Q: The target is a Rha family transcriptional regulator from Betaproteobacteria: MSKQSLLKAVDLAGGQAPLARAIAAIVPGSKVSQPLIWGWINSAKFEVPPPEMVIPIAEVLNYRMTPHELRPDLYPNPTDALPAHVANHRQHEAA

The starting antibody Fv, with heavy (HC) and light (LC) chains each numbered sequentially, is: VH: EVQLVESGGGLVQPGGSLRLSCAASGFEEGFPNAHWVRQAPGKGLEWVASIYDFVRFTSYADSVKGRFTISADTSKNTAYLQMNSLRAEDTAVYYCARRRTRYSSYSDDSSLDALAYWGQGTLVTVSS VL: DIQMTQSPSSLSASVGDRVTITCRASQSVYDMLAWYQQKPGKAPKLLIYSADNLASGVPSRFSGSRSGTDFTLTISSLQPEDFATYYCQQGWDDDWTFGQGTKVEIK

Computed backbone of the complex, before any changes:
Amino acid sequence: MSKQSLLKAVDLAGGQAPLARAIAAIVPGSKVSQPLIWGWINSAKFEVPPPEMVIPIAEVLNYRMTPHELRPDLYPNPTDALPAHVANHRQHEAA
Amino acid sequence: EVQLVESGGGLVQPGGSLRLSCAASGFEEGFPNAHWVRQAPGKGLEWVASIYDFVRFTSYADSVKGRFTISADTSKNTAYLQMNSLRAEDTAVYYCARRRTRYSSYSDDSSLDALAYWGQGTLVTVSS
Amino acid sequence: DIQMTQSPSSLSASVGDRVTITCRASQSVYDMLAWYQQKPGKAPKLLIYSADNLASGVPSRFSGSRSGTDFTLTISSLQPEDFATYYCQQGWDDDWTFGQGTKVEIK
Repeated sequence: MSKQSLLKAVDLAGGQAPLARAIAAIVPGSKVSQPLIWGWINSAKFEVPPPEMVIPIAEVLNYRMTPHELRPDLYPNPTDALPAHVANHRQHEAA
Repeated sequence: EVQLVESGGGLVQPGGSLRLSCAASGFEEGFPNAHWVRQAPGKGLEWVASIYDFVRFTSYADSVKGRFTISADTSKNTAYLQMNSLRAEDTAVYYCARRRTRYSSYSDDSSLDALAYWGQGTLVTVSS
Repeated sequence: DIQMTQSPSSLSASVGDRVTITCRASQSVYDMLAWYQQKPGKAPKLLIYSADNLASGVPSRFSGSRSGTDFTLTISSLQPEDFATYYCQQGWDDDWTFGQGTKVEIK
């Protein structure tokens, strides 16, 4: 999978720094930092975001990006890993 | 066509308050971020405040913390700067500015580290 | 805060001259440095983003470069319309800072 979903997440957050701070606020003991996000964006070879970060990123964006949109290889269904009220709203909107 | 239009500037006495507005148009996605930058007469640019609405984060320059509040109304595509306890040194032209979004349709540039869009500015004068 | 030290504060040059303006960051900002041009009475205009990328519609005589924490804006052949003040700005931290500015006057 490409970096495209991570780049969109960064863009929606308004930058690498605000994304890193938002993740740090909800993930206890997080080592996510702006240099780490910069490294993910600028690395040629890694699947990004890392699997453990998919849910935190979706959550800090208030599901403006879903786990499916971030990593469809890990979350193949559009409503995978969504809170129930978010999943119901999205299915209703898509219908 | 992306446009940012500031309003709300004027003359105010020290200790007074003003609310600036920055109306945005031509953006294809909500209101993810907005920035205020000011310039005192004959002086350089000074960043004032930022809002990152989608992640509910705000940031302020030390010179304005506790006195200024940035906010957004996404239904109106408008950001605000509430300025309280104004001082003479707050006299400046206030610009609102935004980053270019990388994944917006037909954006020519993607600039996560730079302010691609600027309004015309609104003058705030704090004088007795 | 990350300090941006810009030099020179002003310069005078002739049309056709090569002009170099420098900006030094007090700590690493990686490549997240922008340059702006501002003419009297106007809002700033983005010239360079990410240290060395030319913004859309900006003439190719403008270029940027980076060496560690030192950044350079170069105008390869100064034109009369390049009379302006130039600012660098770090975009790394969410507490953004600008350099003090460089006023370019054309003889």

A: Every structure and binding outcome here is computed, not measured.

Q: The first mutant changes HC tyrosine 52 to tryptophan and HC valine 55 to glycine. Tyr52 rests against target Gly14 and Pro18, Val55 against Ala13 and Ala22. Which way does binding move?

A: Predicted binding deteriorates sharply, and no reliable pose emerges. Tryptophan may crowd the site, or glycine may leave a gap. The starting design remains the baseline.

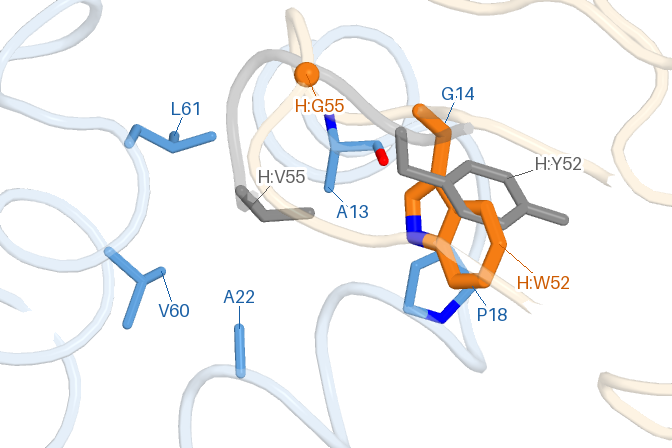
HC Trp52 and Gly55 overlaid near target Gly14, Pro18 and Ala22, with old side chains gray, new ones orange and target residues blue. In every panel, a dashed line is a polar contact in that particular model; the text counts only contacts that most of the models share.

Q: HC Phe57 lies against target Pro18 and Arg21. Would phenylalanine 57 to lysine mature affinity?

A: No, it severely erodes predicted affinity, leaving the pose uncertain. Lysine probably sacrifices nonpolar packing while bringing a positive charge near Arg21.

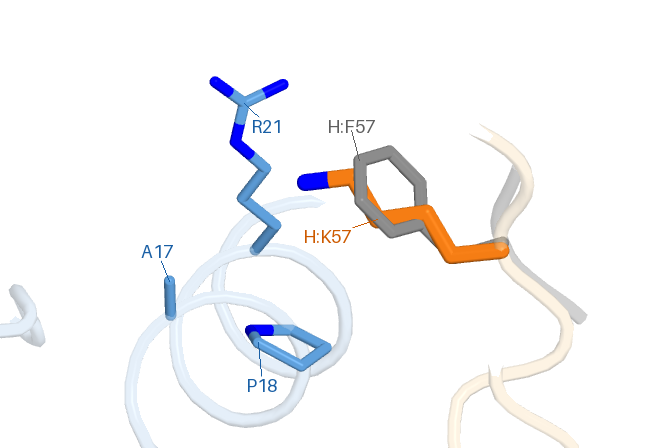
HC Lys57 overlaid beside target Ala17, Pro18 and Arg21.

Q: HC Arg102 hydrogen-bonds through its backbone to target Asp11. Is arginine 102 to serine neutral?

A: Yes, roughly neutral in the model. Serine only grazes Asp11, so that bond seems dispensable here. The baseline keeps arginine.

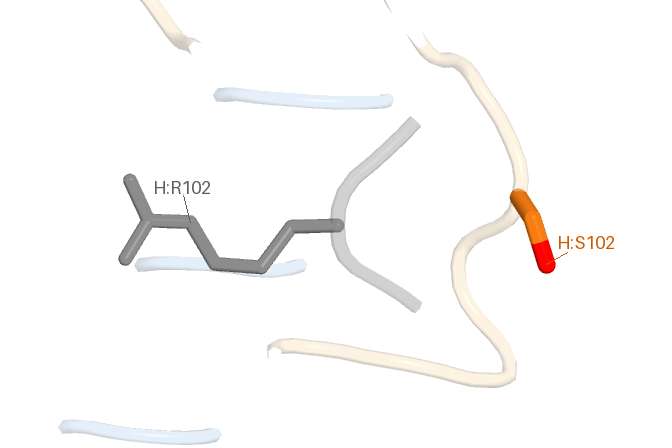
HC arginine 102 to serine, with no target residue close enough to draw.

Q: HC Pro32 brushes target Leu12, and LC Tyr30 leans on target Trp38. Where do HC proline 32 to valine and LC tyrosine 30 to histidine push binding?

A: Steeply downward, the prediction says, with no dependable pose. Losing proline's rigidity could reshape its loop, but the substitutions cannot be separated.

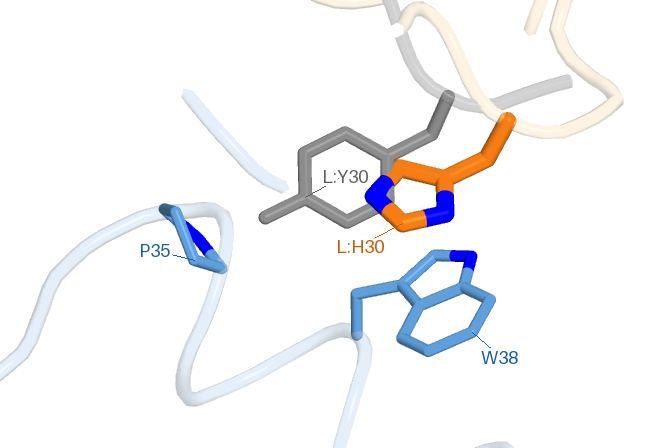
LC His30 with target Pro35 and Trp38.

Q: HC Phe54 contacts target Leu12 and Arg64. What is expected of phenylalanine 54 to isoleucine?

A: Likely a large improvement, making this the new baseline. Isoleucine keeps those contacts and adds target Leu61, although HC Phe57 loses Pro18 and LC Asp94 stops packing against Arg21. A compact, branched side chain probably fits this leucine-lined patch better than a flat ring.

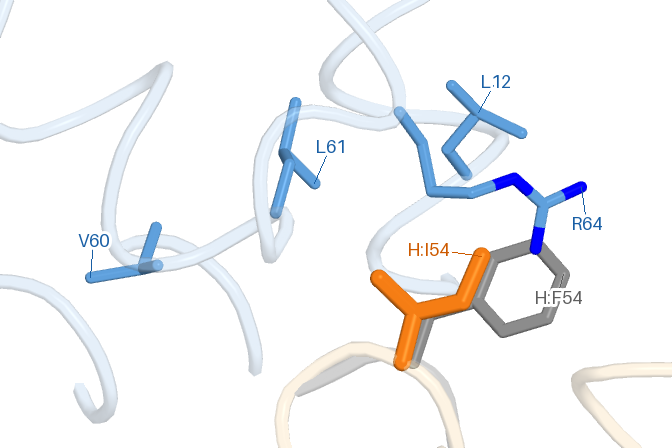
HC Ile54 among target Leu12, Val60, Leu61 and Arg64.

Q: LC Met32 sits against target Gln16. Does methionine 32 to valine move binding either way?

A: No real change is predicted, so methionine stays. Valine only skims Gln16 and Trp38, and HC Tyr103 loses target Leu12. New packing of LC Asp31 against Trp38 may compensate.

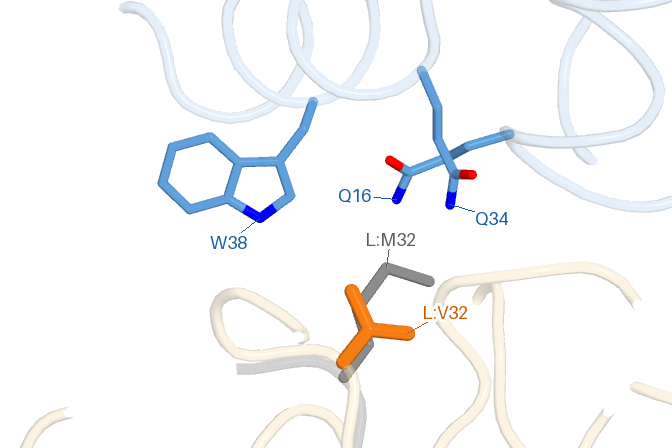
LC Val32 near target Gln16, Gln34 and Trp38.

Q: HC Tyr103 touches target Lys8, Asp11 and Leu12, and HC Tyr106 touches Gln4. Would tyrosine 103 to alanine with tyrosine 106 to glutamine mature affinity?

A: No, computed affinity stays about flat, and the baseline stands. Ala103 hardly reaches Asp11, and Gln106 makes no lasting contact, suggesting that neither ring is essential.

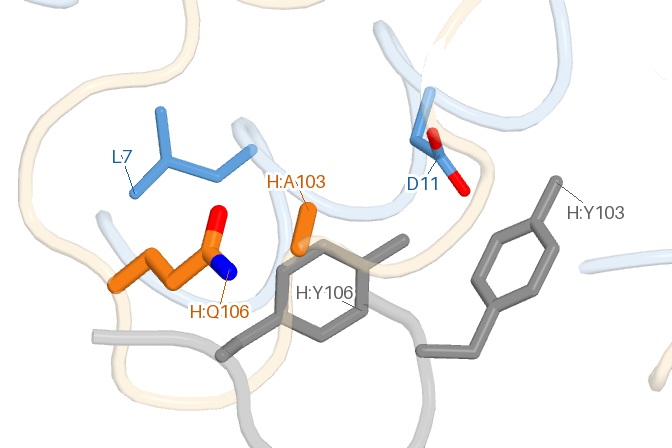
HC Ala103 and Gln106 with target Leu7 and Asp11.

Q: Next come HC valine 55 to methionine, HC serine 110 to leucine and LC tyrosine 30 to phenylalanine. Val55 contacts target Ala13 and Ala22, Ser110 grazes Leu7, and Tyr30 meets Trp38. Is the combination neutral?

A: No, it is predicted to be highly detrimental, and yields no trustworthy pose. Methionine may be too long for valine's niche, though any of these substitutions could be responsible.

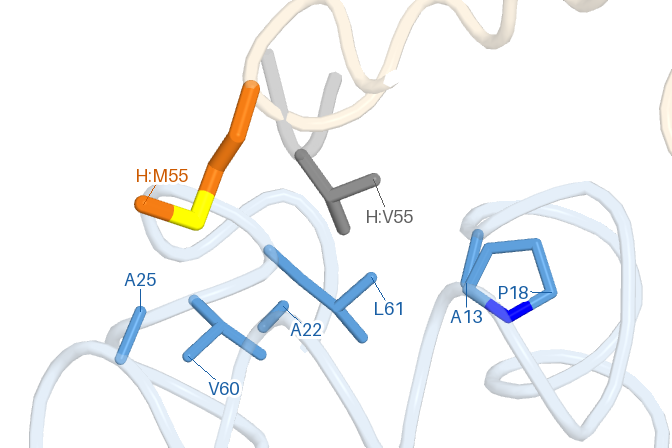
HC Met55 near target Ala13, Ala22, Val60 and Leu61.

Q: HC Asn33 lightly touches target Asp11 through Gly14, HC Tyr52 covers Gly14 and Pro18, and HC Phe57 meets Arg21. Where do asparagine 33 to phenylalanine, tyrosine 52 to glutamine and phenylalanine 57 to valine push binding?

A: Downward, in the model. Gln52 keeps tyrosine's partners, Val57 shifts to Pro18, and Phe33 just brushes Asp11. HC Thr58 gains a backbone hydrogen bond to Arg21, but hydrogen bonds from HC Arg99 to Gly14 and LC Asp31 to target Trp38 disappear, which may outweigh that gain.

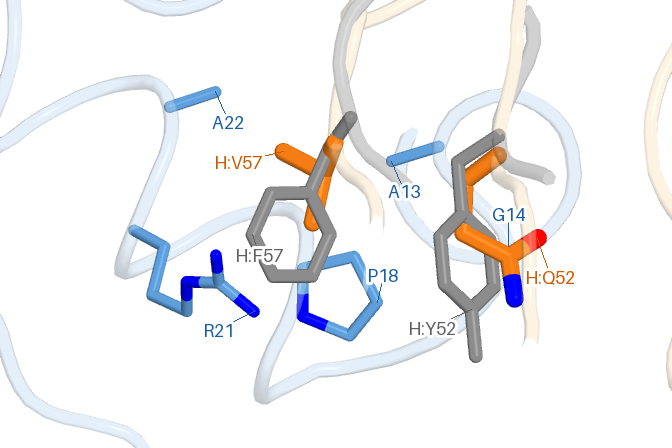
HC Gln52 and Val57 beside target Gly14, Pro18 and Arg21.

Q: What is expected from HC tyrosine 52 to arginine, LC aspartate 31 to serine and LC methionine 32 to phenylalanine? Tyr52 lies on target Gly14 and Pro18, Asp31 hydrogen-bonds to Trp38, and Met32 contacts Gln16.

A: Binding is likely much impaired, and the pose is unresolved. Arginine may suit the uncharged Gly14 and Pro18 surface poorly, but the LC substitutions could matter as much.

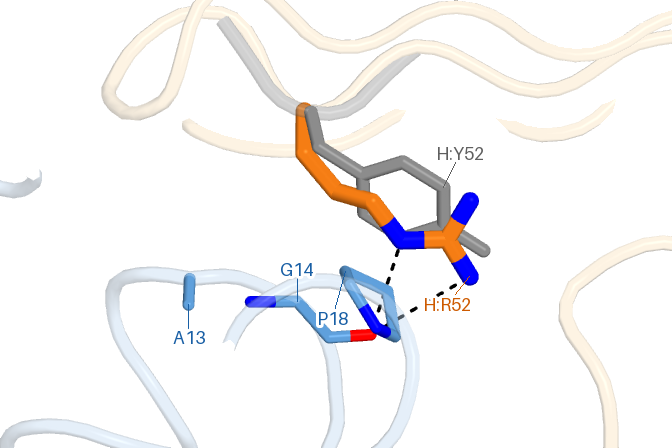
HC Arg52 near target Ala13, Gly14 and Pro18.

Q: HC Asn33 skims target Asp11 through Gly14, and HC Phe57 contacts Arg21. LC Trp92 rests on target Gln34, Pro35 and Trp38, with a backbone hydrogen bond to Gln34. How does binding respond to HC asparagine 33 to aspartate, HC phenylalanine 57 to leucine and LC tryptophan 92 to alanine?

A: Predicted binding improves, and all three enter the baseline. Leu57 spans Pro18, Arg21 and Ala22, HC Thr58 gains a backbone hydrogen bond to Arg21, and LC Asp94 settles against target Ala17. Asp33 has no stable contact, and Ala92 only grazes Ala17 and Gln34. Better packing around Arg21 may offset the lost tryptophan, though no substitution is isolated.

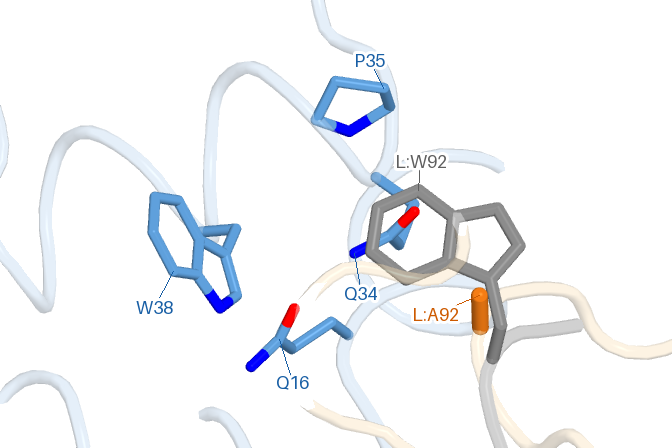
LC Ala92 with target Gln16, Gln34, Pro35 and Trp38.

Q: With HC Leu57 against target Pro18, Arg21 and Ala22, would leucine 57 to alanine mature affinity?

A: No, it erodes modelled affinity. Alanine retains only a faint touch on Arg21 and is probably too short to cover this helical surface.

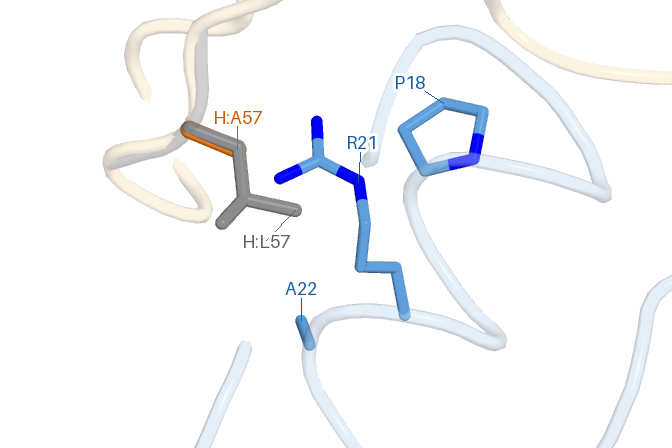
HC Ala57 facing target Pro18, Arg21 and Ala22.

Q: Are HC leucine 57 to proline, HC serine 107 to lysine and LC aspartate 94 to asparagine neutral together? Leu57 covers that same surface, Ser107 brushes target Gln4, and Asp94 contacts Ala17 and forms a salt bridge with Arg21.

A: No, they are computed to be very detrimental, with no credible pose. Proline could distort the backbone, and asparagine lacks the charge for a salt bridge, but their shares are unknown.

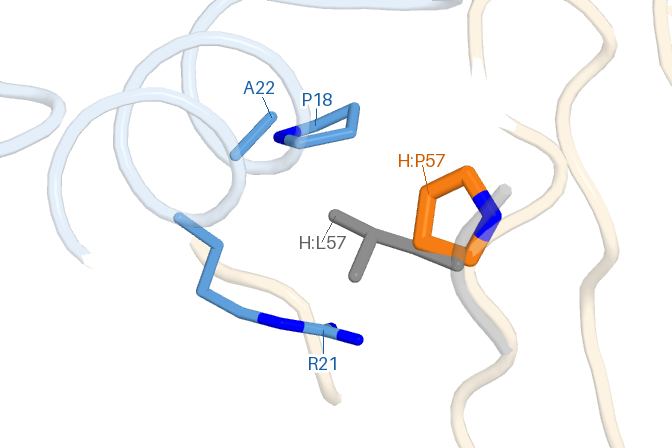
HC Pro57 overlaid near target Pro18, Arg21 and Ala22.

Q: HC Tyr103 now has no consistent target contact, while LC Tyr30 lies against target Pro35 and Trp38. Where do HC tyrosine 103 to glutamate and LC tyrosine 30 to glutamine push binding?

A: Upward, by prediction, and both join the baseline. Gln30 keeps Trp38 and hydrogen-bonds to target Gln34, a natural partner for another amide. That is a plausible explanation, although Glu103, still without steady contact, could contribute indirectly.

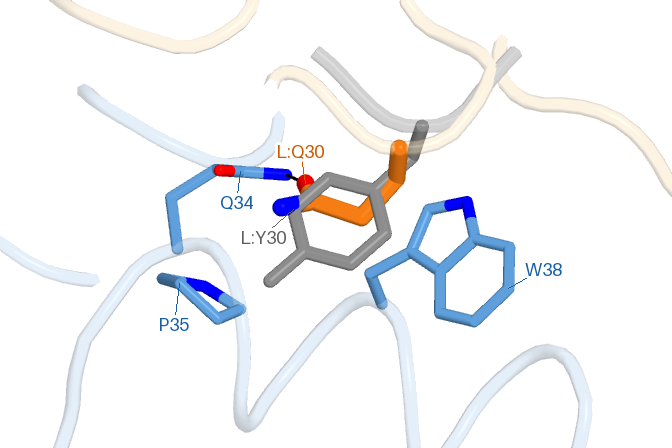
LC Gln30 beside target Gln34, Pro35 and Trp38.

Q: HC Tyr52 contacts target Gly14 and Pro18, HC Leu112 grazes Asp11, and LC Asp31 packs against and hydrogen-bonds to Trp38. What is expected of HC tyrosine 52 to glutamate, HC leucine 112 to glycine and LC aspartate 31 to proline?

A: Binding is likely far weaker. Glu52 keeps only Gly14, Gly112 just brushes it, and Pro31 scarcely meets Trp38. HC Arg99 and Tyr106 gain contacts with Asp11, but HC Arg102 loses its salt bridge there and HC Val55 loses target Val60. These scattered losses probably add up.

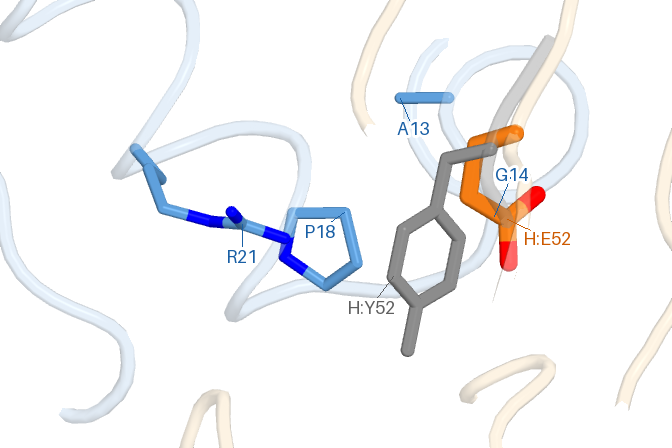
HC Glu52 near target Gly14, Pro18 and Arg21.

Q: HC Pro32 sits on target Leu12, HC Leu57 on Pro18, Arg21 and Ala22, and HC Ser111 skims Gln16. Which way does binding go with proline 32 to valine, leucine 57 to proline and serine 111 to glycine?

A: Predicted binding deteriorates greatly, and the pose shifts. Val32 and Pro57 make only glancing contacts, and Gly111 nothing steady. HC Asp53 gains a salt bridge to target Arg64, but HC Ile54 loses Leu12, Leu61 and Arg64. Altered loop geometry may be dislodging that packing.

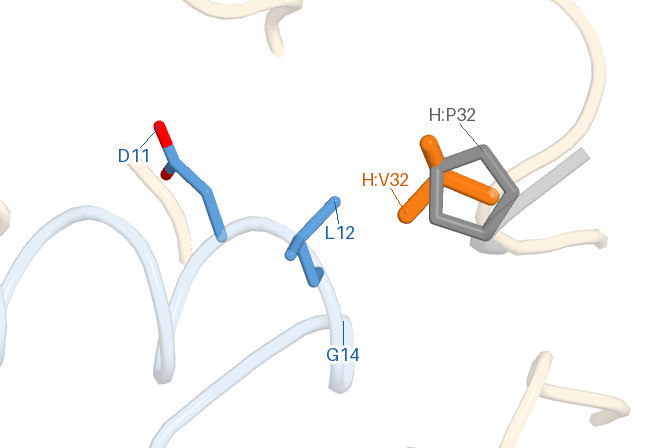
HC Val32 near target Asp11, Leu12 and Gly14.

Q: Which design comes out best?

A: The one with HC Asp33, Ile54, Leu57 and Glu103 and LC Gln30 and Ala92, predicted to bind far better than the start: VH: EVQLVESGGGLVQPGGSLRLSCAASGFEEGFPDAHWVRQAPGKGLEWVASIYDIVRLTSYADSVKGRFTISADTSKNTAYLQMNSLRAEDTAVYYCARRRTRESSYSDDSSLDALAYWGQGTLVTVSS VL: DIQMTQSPSSLSASVGDRVTITCRASQSVQDMLAWYQQKPGKAPKLLIYSADNLASGVPSRFSGSRSGTDFTLTISSLQPEDFATYYCQQGADDDWTFGQGTKVEIK

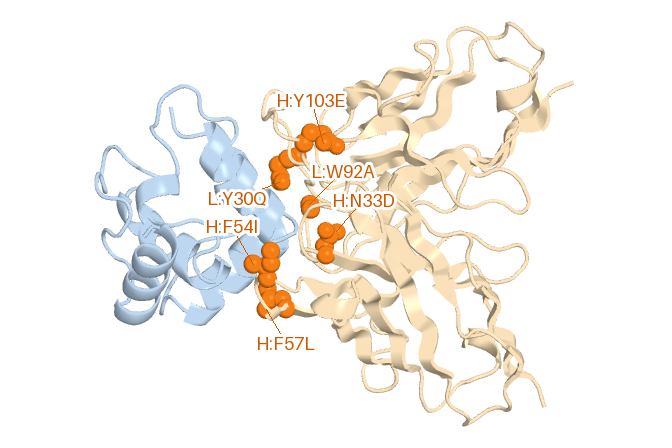
The final complex, target pale blue and binder pale orange, with substituted side chains as orange spheres.

Q: What does this target want from a binder?

A: The predictions favor branched nonpolar side chains in the second HC binding loop: Ile54 against target Leu12, Leu61 and Arg64, Val55 against Ala13, Ala22 and Val60, and Leu57 across Pro18, Arg21 and Ala22. Beside them, HC Tyr52 covers Gly14 and Pro18, and HC Pro32 meets Leu12.

Complementary polar groups surround this packing. HC Arg99 and Arg102 pair with target Asp11, though Arg102 appears replaceable in the starting design. LC Asp94 pairs with Arg21, while LC Gln30 and Asp31 hydrogen-bond to Gln34 and Trp38 respectively. Aromatic rings seem unnecessary at HC 103 and LC 92.

The clearest things to avoid are lysine or alanine at HC 57. Proline there, and replacements of HC Pro32, Tyr52, Val55 or LC Asp31, also accompany weaker predicted binding, but only in combined mutants, so those warnings are less certain.